# Designing a minibinder against a Rhodobacterales LuxR family regulator

The target is a LuxR family transcriptional regulator from Rhodobacterales.

Target sequence: MAGQAEIQNKLAALMALAPMGFAMALHVRFTTPTFLFQTYDRKWLDVYTKRGYVMSDPAVHWGFENRGVRTWTELAYMDTAGVFKAAAEHNLNYGLICALGNDTSPSFCACACDKREFTQEETDEIMGHLNDIHALTDNLQSLSPETAAALKEMSVLYTHPSDS

Starting binder: MEIKKIIKKMSEKEKKELLKILFLKYLQYYNLYYIDGDIDDDDILEAMEEIKKIMEEVFRQLYE

Structure prediction before any mutation:
């Protein structure tokens, strides 16, 4: 049972480190993420979705193809659709894309901050939490059915936050 | 032509690019279904399943 509570604690820690939210894709195995969490402001998620920005978002492209960390500023040269500029209109002014795992089971997380670039210490903490969640969710067979169902429910809840 | 044969003719680089594009399209449909509550459409779920099947075949040819 400790797995669900520990994952929730790590997600909460990430929410504190990334005050404008994050989007996390875990274990992109066989094509699709096993779990997908999106905690960005609902208004930004609506705009992002309606404009189809995922198709052109440099952070998502980079996180799918690479391992390590990049700032959104470092990726801005790829941002032909203006995704980062649009995000800044919603106070997602700075960000990271963090990616780890391997080519057959990568996990990655884009994190946003309104006030400044993430420090190296904050970046290391984010990567540590992503790594911990990645490890805790690595094998669906090792998760109890109740834990796996709870994580799927949490991913839907975060992706579709309550109406405001 | 059967989709397996089309994928087989692609280079490794082309398969990886296709896998990425399909993943992005899957996420777009996922967000339309779960975030945009105005779209409650069995066609979106069907598209996600079809994309997933193609991605699984690309993945299999790349890594298995």
């Amino acid at each position: 049972m400790a797995g669900q509570a520990e994952i929730q604690n790590k997600l909460a820690a990430l929410m504190a480190l990334a005050p404008m939210g994050f989007a996390m894709a875990l274990h992109v195995r066989f094509t699709t993420p096993t779990f997908l969490f999106q905690t960005y402001d609902r208004k930004w998620l609506d705009v992002y979705t309606k404009r189809g920005y995922v198709m052109s978002d440099p952070a998502v492209h980079w996180g799918f193809e690479n391992r390590g960390v990049r700032t959104w500023t470092e990726l801005a040269y790829m941002d032909t659709a203006g995704v980062f500029k649009a995000a800044a209109e919603h106070n997602l002014n700075y960000g990271l894309i963090c990616a780890l795992g391997n080519d057959t089971s990568p996990s990655f997380c884009a994190c946003a901050c309104d006030k400044r670039e993430f420090t190296q210490e904050e970046t290391d903490e984010i990567m540590g939490h992503l790594n911990d969640i990645h490890a805790l969710t690595d094998n669906l067979q090792s998760l109890s059915p109740e834990t796996a169902a709870a994580l799927k429910e949490m991913s839907v809840l975060y992706t579709h936050p309550s109406d405001s | 032509m059967e989709i397996k044969k089309i994928i087989k003719k692609m280079s490794e680089k082309e398969k990886k690019e296709l896998l990425k594009i399909l993943f992005l399209k899957y996420l777009q449909y996922y967000n339309l279904y779960y975030i945009d509550g105005d779209i409650d459409d069995d066609d979106i779920l069907e598209a996600m399943e079809e994309i997933k099947k193609i991605m699984e075949e690309v993945f299999r040819q790349l890594y298995e």

All structures here are modeled, and every effect on binding is a prediction rather than a measurement.

## Helix 2 and the target surface around F64

The first mutant combines the binder edits L24→F and M55→R, and is predicted to weaken binding. On helix 2, F24 keeps the leucine's contacts with target M55, V60 and H61 and adds V54. On helix 3, R55 rests against target T31, as the methionine does. These contacts do not explain the drop, and the starting design remains the current lead.

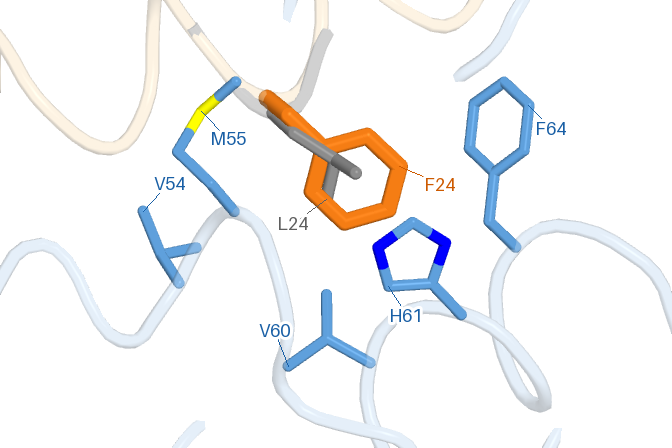
L24→F beside target V54, M55, V60 and H61, with the old side chain gray, the new one orange and target residues blue. Each close-up shows one of several predicted models, with close polar atoms joined by dashes; only those that persist from model to model count as bonds in the text.

With L19→M and F23→Y, predicted affinity falls. Binder position 19 only grazes the target either way. Y23 keeps the phenylalanine's contacts with target V28, F64 and F108 but loses P33. A hydroxyl may suit this nonpolar pocket poorly, though the edits are not tested separately. Neither is kept.

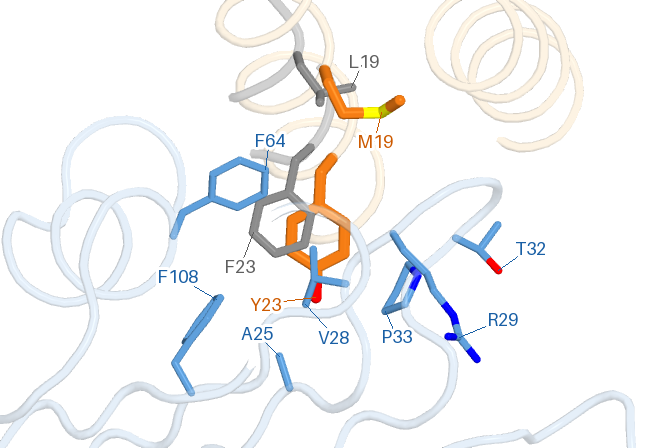
F23→Y and L19→M near target V28, P33, F64 and F108.

K20→I, on its own, underperforms badly in silico and is discarded. The binder's lysine lies along target F64, hydrogen bonds to H61 and forms a salt bridge with E65. Isoleucine touches the same residues but can make neither polar interaction, which probably accounts for the loss.

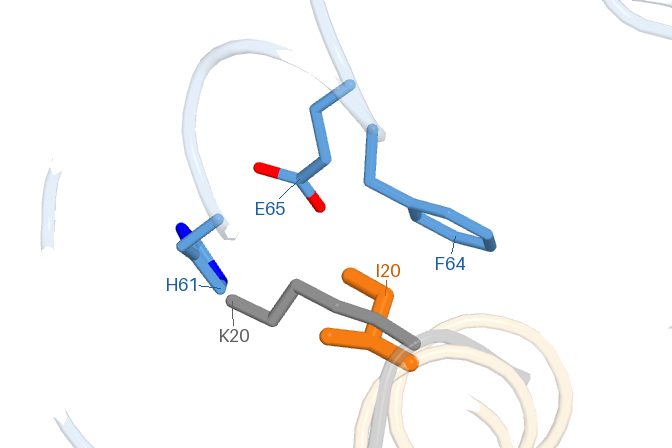
K20→I beside target H61, F64 and E65.

## The two ends of the helix 2 contact face

The pair L32→E and D36→L is predicted to strengthen binding. Binder position 32 touches target T49 before and after. The aspartate at 36 hardly reaches the target, whereas leucine settles against target D46, T49 and K50. Even charged side chains have carbon atoms that a leucine can cover, so this is a plausible source of the gain, although E32 may contribute. This mutant becomes the current lead.

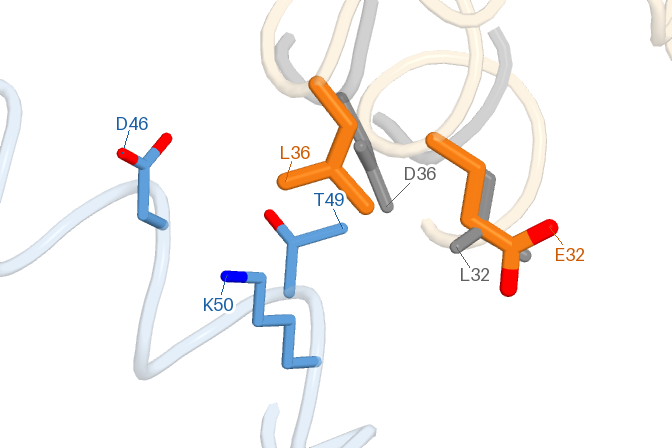
D36→L and L32→E beside target D46, T49 and K50.

Predicted affinity falls with K20→R and F59→I, so both are dropped. R20 preserves the positive charge, yet touches only target F64 and loses the bonds to H61 and E65. On helix 3, I59 trades contacts with target R29, T31 and T104 for F30. Either edit could be responsible, but in this model arginine does not reproduce the lysine's interactions.

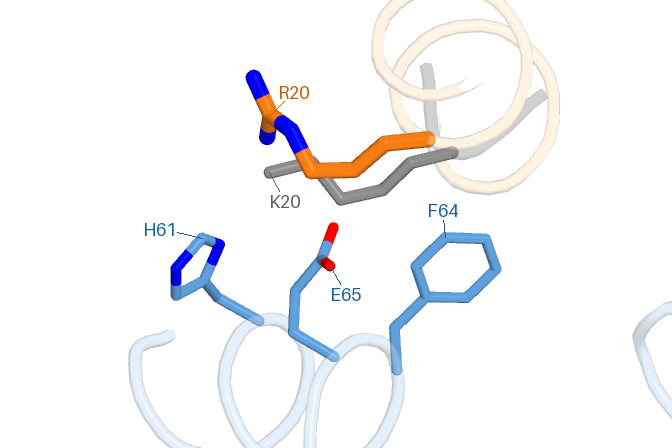
K20→R beside target H61, F64 and E65.

## The target's V28–T31 loop and the F64 pocket

A mutant carrying L19→D and M55→R outperforms the current lead in silico and replaces it. Both original side chains only brush the target. D19 now forms a salt bridge with target R29 and a hydrogen bond to the F30 backbone, while R55 hydrogen bonds to the V28 backbone. Both lie against target F30, as do binder L62 and Y63, so the two helices appear to hold the loop between them. M55→R also appears in the first mutant, which suggests that its value depends on the surrounding residues.

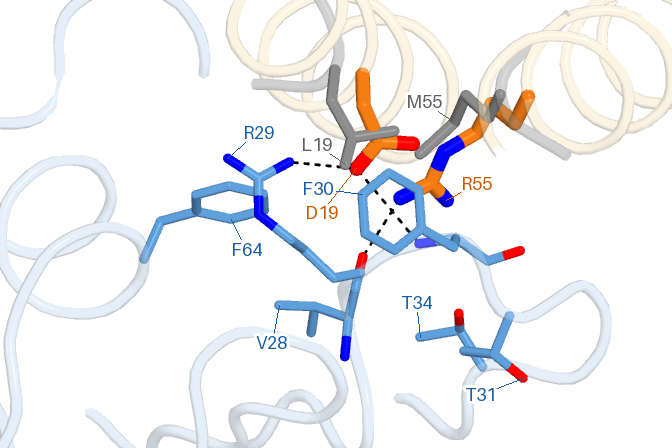
M55→R and L19→D around target V28, R29 and F30.

Combining D19→A with K20→A is predicted to weaken binding sharply. The alanines give up the salt bridges to target R29 and E65 and the hydrogen bonds to F30 and H61, leaving only contact with F64. The damage probably reflects these missing polar anchors, and the current lead stands.

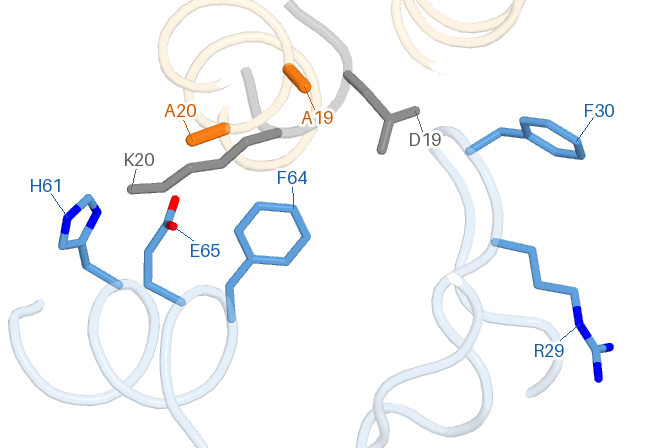
K20→A and D19→A near target R29, F30, H61 and E65.

F23→R with L24→F also brings a steep fall in predicted affinity and is set aside. R23 gains a salt bridge with target E65 but leaves V28 and F108, and binder D19 loses its bridge to R29. F24 spreads from target M55 onto V60, H61 and F64. The new contacts apparently cannot make up for vacating the nonpolar pocket and loosening the loop.

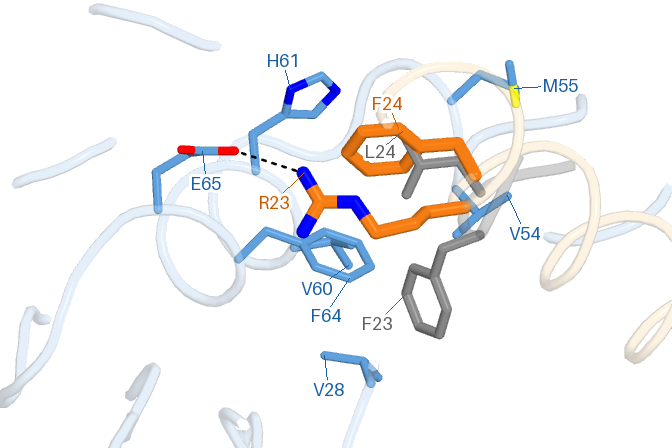
L24→F and F23→R near target V28, M55, F64 and E65.

## Contacts near target L36 and F30

Y30→L leaves predicted affinity essentially unchanged. Leucine keeps the tyrosine's contact with target L36 and loses T159, suggesting that the aromatic ring is dispensable. With no gain, the current lead keeps Y30.

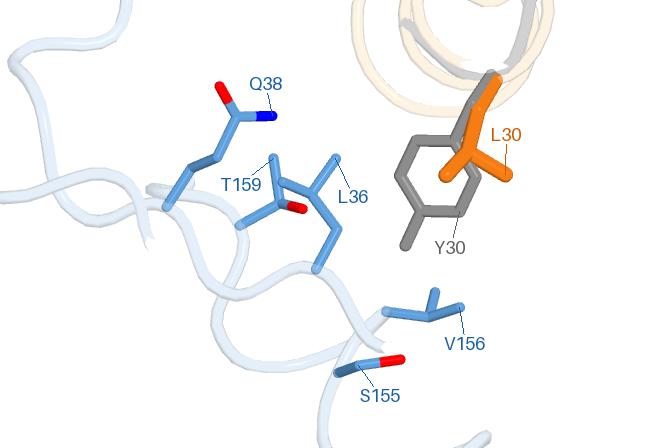
Y30→L near target L36 and T159.

F59→L likewise makes little difference in silico and is not adopted. The side chain shifts from target F30 to R29 and T31. Binder D19 loses its hold on F30, while K16 gains a salt bridge with target D103, so the changes may offset each other.

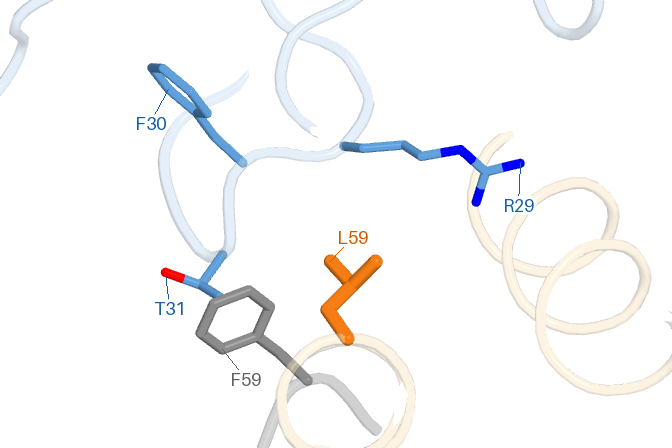
F59→L beside target R29, F30 and T31.

Predicted affinity rises with L27→V, which gives the new current lead. Valine touches target L36 and V54, just as leucine does, and neighboring binder Q28 loses its contact with V54. The smaller side chain may fit more comfortably, but the contacts alone do not explain the improvement.

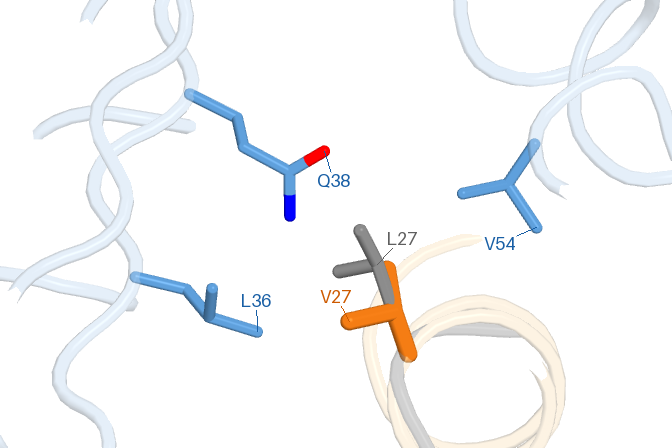
L27→V beside target L36 and V54.

R55→N together with Y63→H is predicted to weaken binding greatly, and neither is retained. N55 exchanges the hydrogen bond to target V28 for bonds to T31. H63 keeps target T104 but leaves F30, and binder D19 loses its bonds to R29 and F30. The new hydrogen bonds seem a poor trade for the earlier grip on the loop.

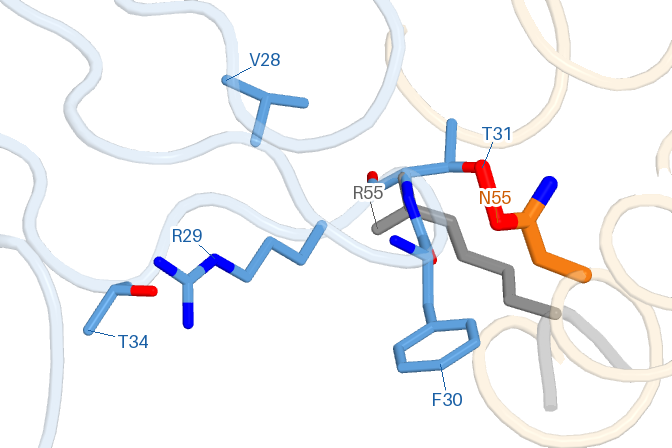
R55→N beside target V28, F30 and T31.

## The target's V54–M55 patch and the R29 loop

L24→I performs about as well as the current lead in silico. Isoleucine maintains contact with target M55 and adds V54. Either aliphatic side chain seems adequate here, and L24 stays.

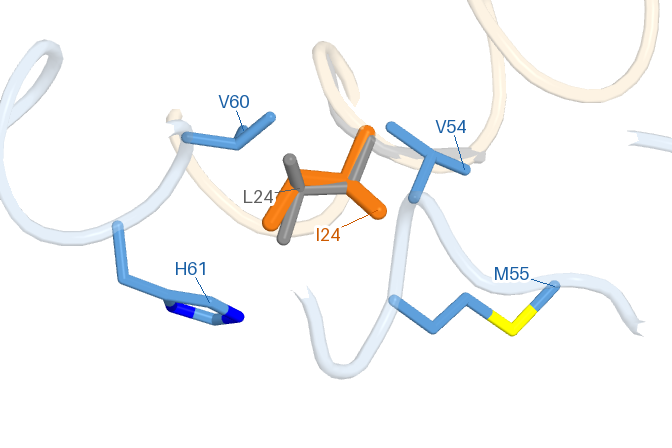
L24→I beside target V54 and M55.

With D19→A and Q28→M, predicted affinity drops steeply. A19 again loses the bonds to target R29 and F30. M28 touches target V54 but cannot make the glutamine's hydrogen bond to the T49 backbone. Both mutants containing A19 fare very poorly, which points toward the aspartate mattering, though each has a second edit. D19 and Q28 remain.

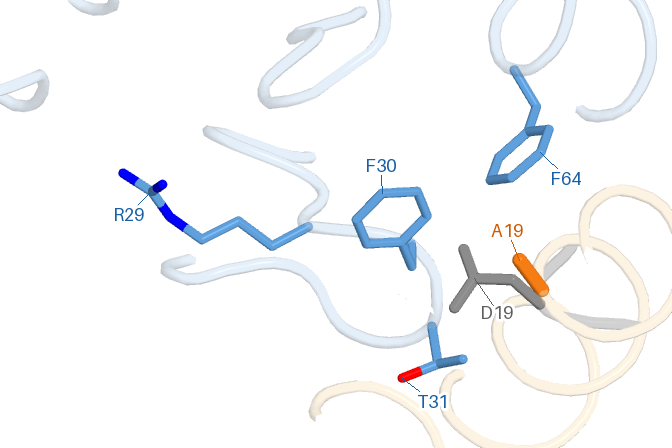
D19→A near target R29 and F30.

The F23→H and R55→Q mutant underperforms in silico and is not carried forward. H23 hydrogen bonds to the target V28 backbone and stays near F64, but loses F108. Q55 still touches target F30 without the arginine's bond to V28. A more polar ring may be a poorer filler for the pocket, although the loss cannot be assigned to one edit.

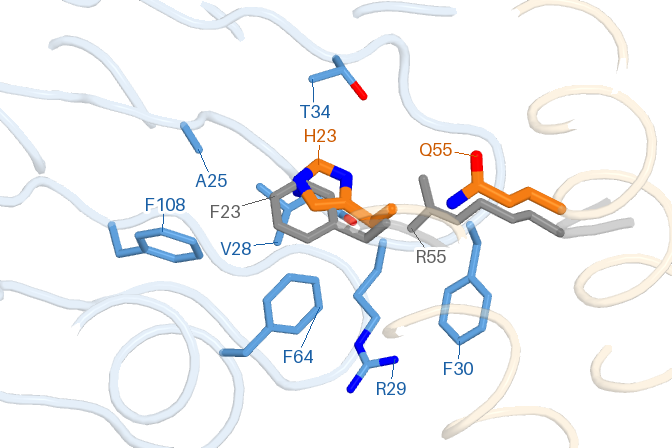
F23→H and R55→Q near target V28, F30, F64 and F108.

K16→Y with R55→I is predicted to leave binding about the same. Y16 preserves the backbone hydrogen bond to target R29 and adds contact with F30. I55 lies against target F30 and T31 but has no bond to V28. Arginine is therefore replaceable in this combination, perhaps because nonpolar contact compensates. The current lead is unchanged.

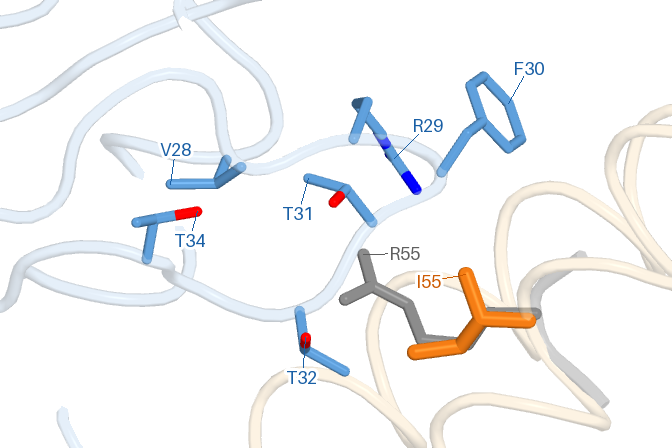
R55→I beside target V28, F30 and T31.

K25→A has no clear effect on predicted affinity. The lysine rests on target M55, which alanine scarcely reaches, so that contact probably contributes little. K25 is retained.

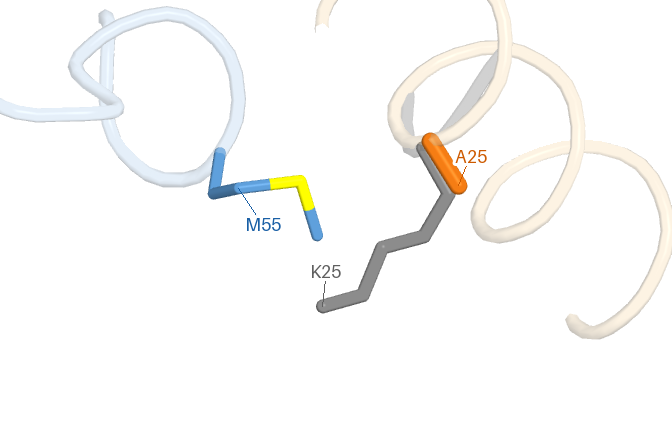
K25→A beside target M55.

## The whole interface

The best design carries L19→D, L27→V, L32→E, D36→L and M55→R. Its modeled interface is confident, and it is predicted to bind far better than the starting design.

Final binder: MEIKKIIKKMSEKEKKELDKILFLKYVQYYNEYYILGDIDDDDILEAMEEIKKIREEVFRQLYE

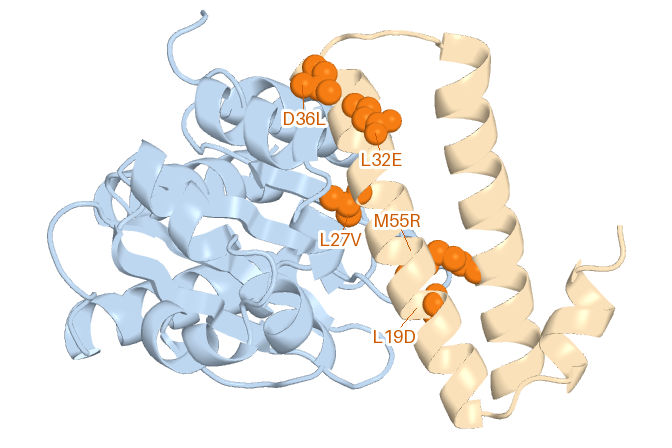
The final complex, with the target pale blue, the binder pale orange and side chains that differ from the start shown as orange spheres.

The predictions favor a binder with well-placed polar anchors around a nonpolar center. The clearest anchor is lysine at 20, reaching target H61 and E65. Aspartate at 19 is favored for target R29 and the F30 backbone, with helix 3 covering the F30 ring. Position 55 can help through arginine, or through isoleucine when paired with Y16.

In the center, the models prefer phenylalanine at 23 against target V28, F64 and F108, valine at 27 against target L36 and V54, and leucine or isoleucine at 24. Farther along, they favor leucine at 36, tested together with E32, over the target's D46–K50 patch. Binder Q28 and N31 supply hydrogen bonds to target T49 and Q38, though neither is tested alone. Positions 25, 30 and 59 tolerate the smaller side chains tried singly.

The predictions argue against replacing K20 and, less directly because the edits come in pairs, against removing D19, making position 23 more polar or putting phenylalanine at 24. A new hydrogen bond or salt bridge does not pay in these models when it comes with the loss of the pocket or loop contacts.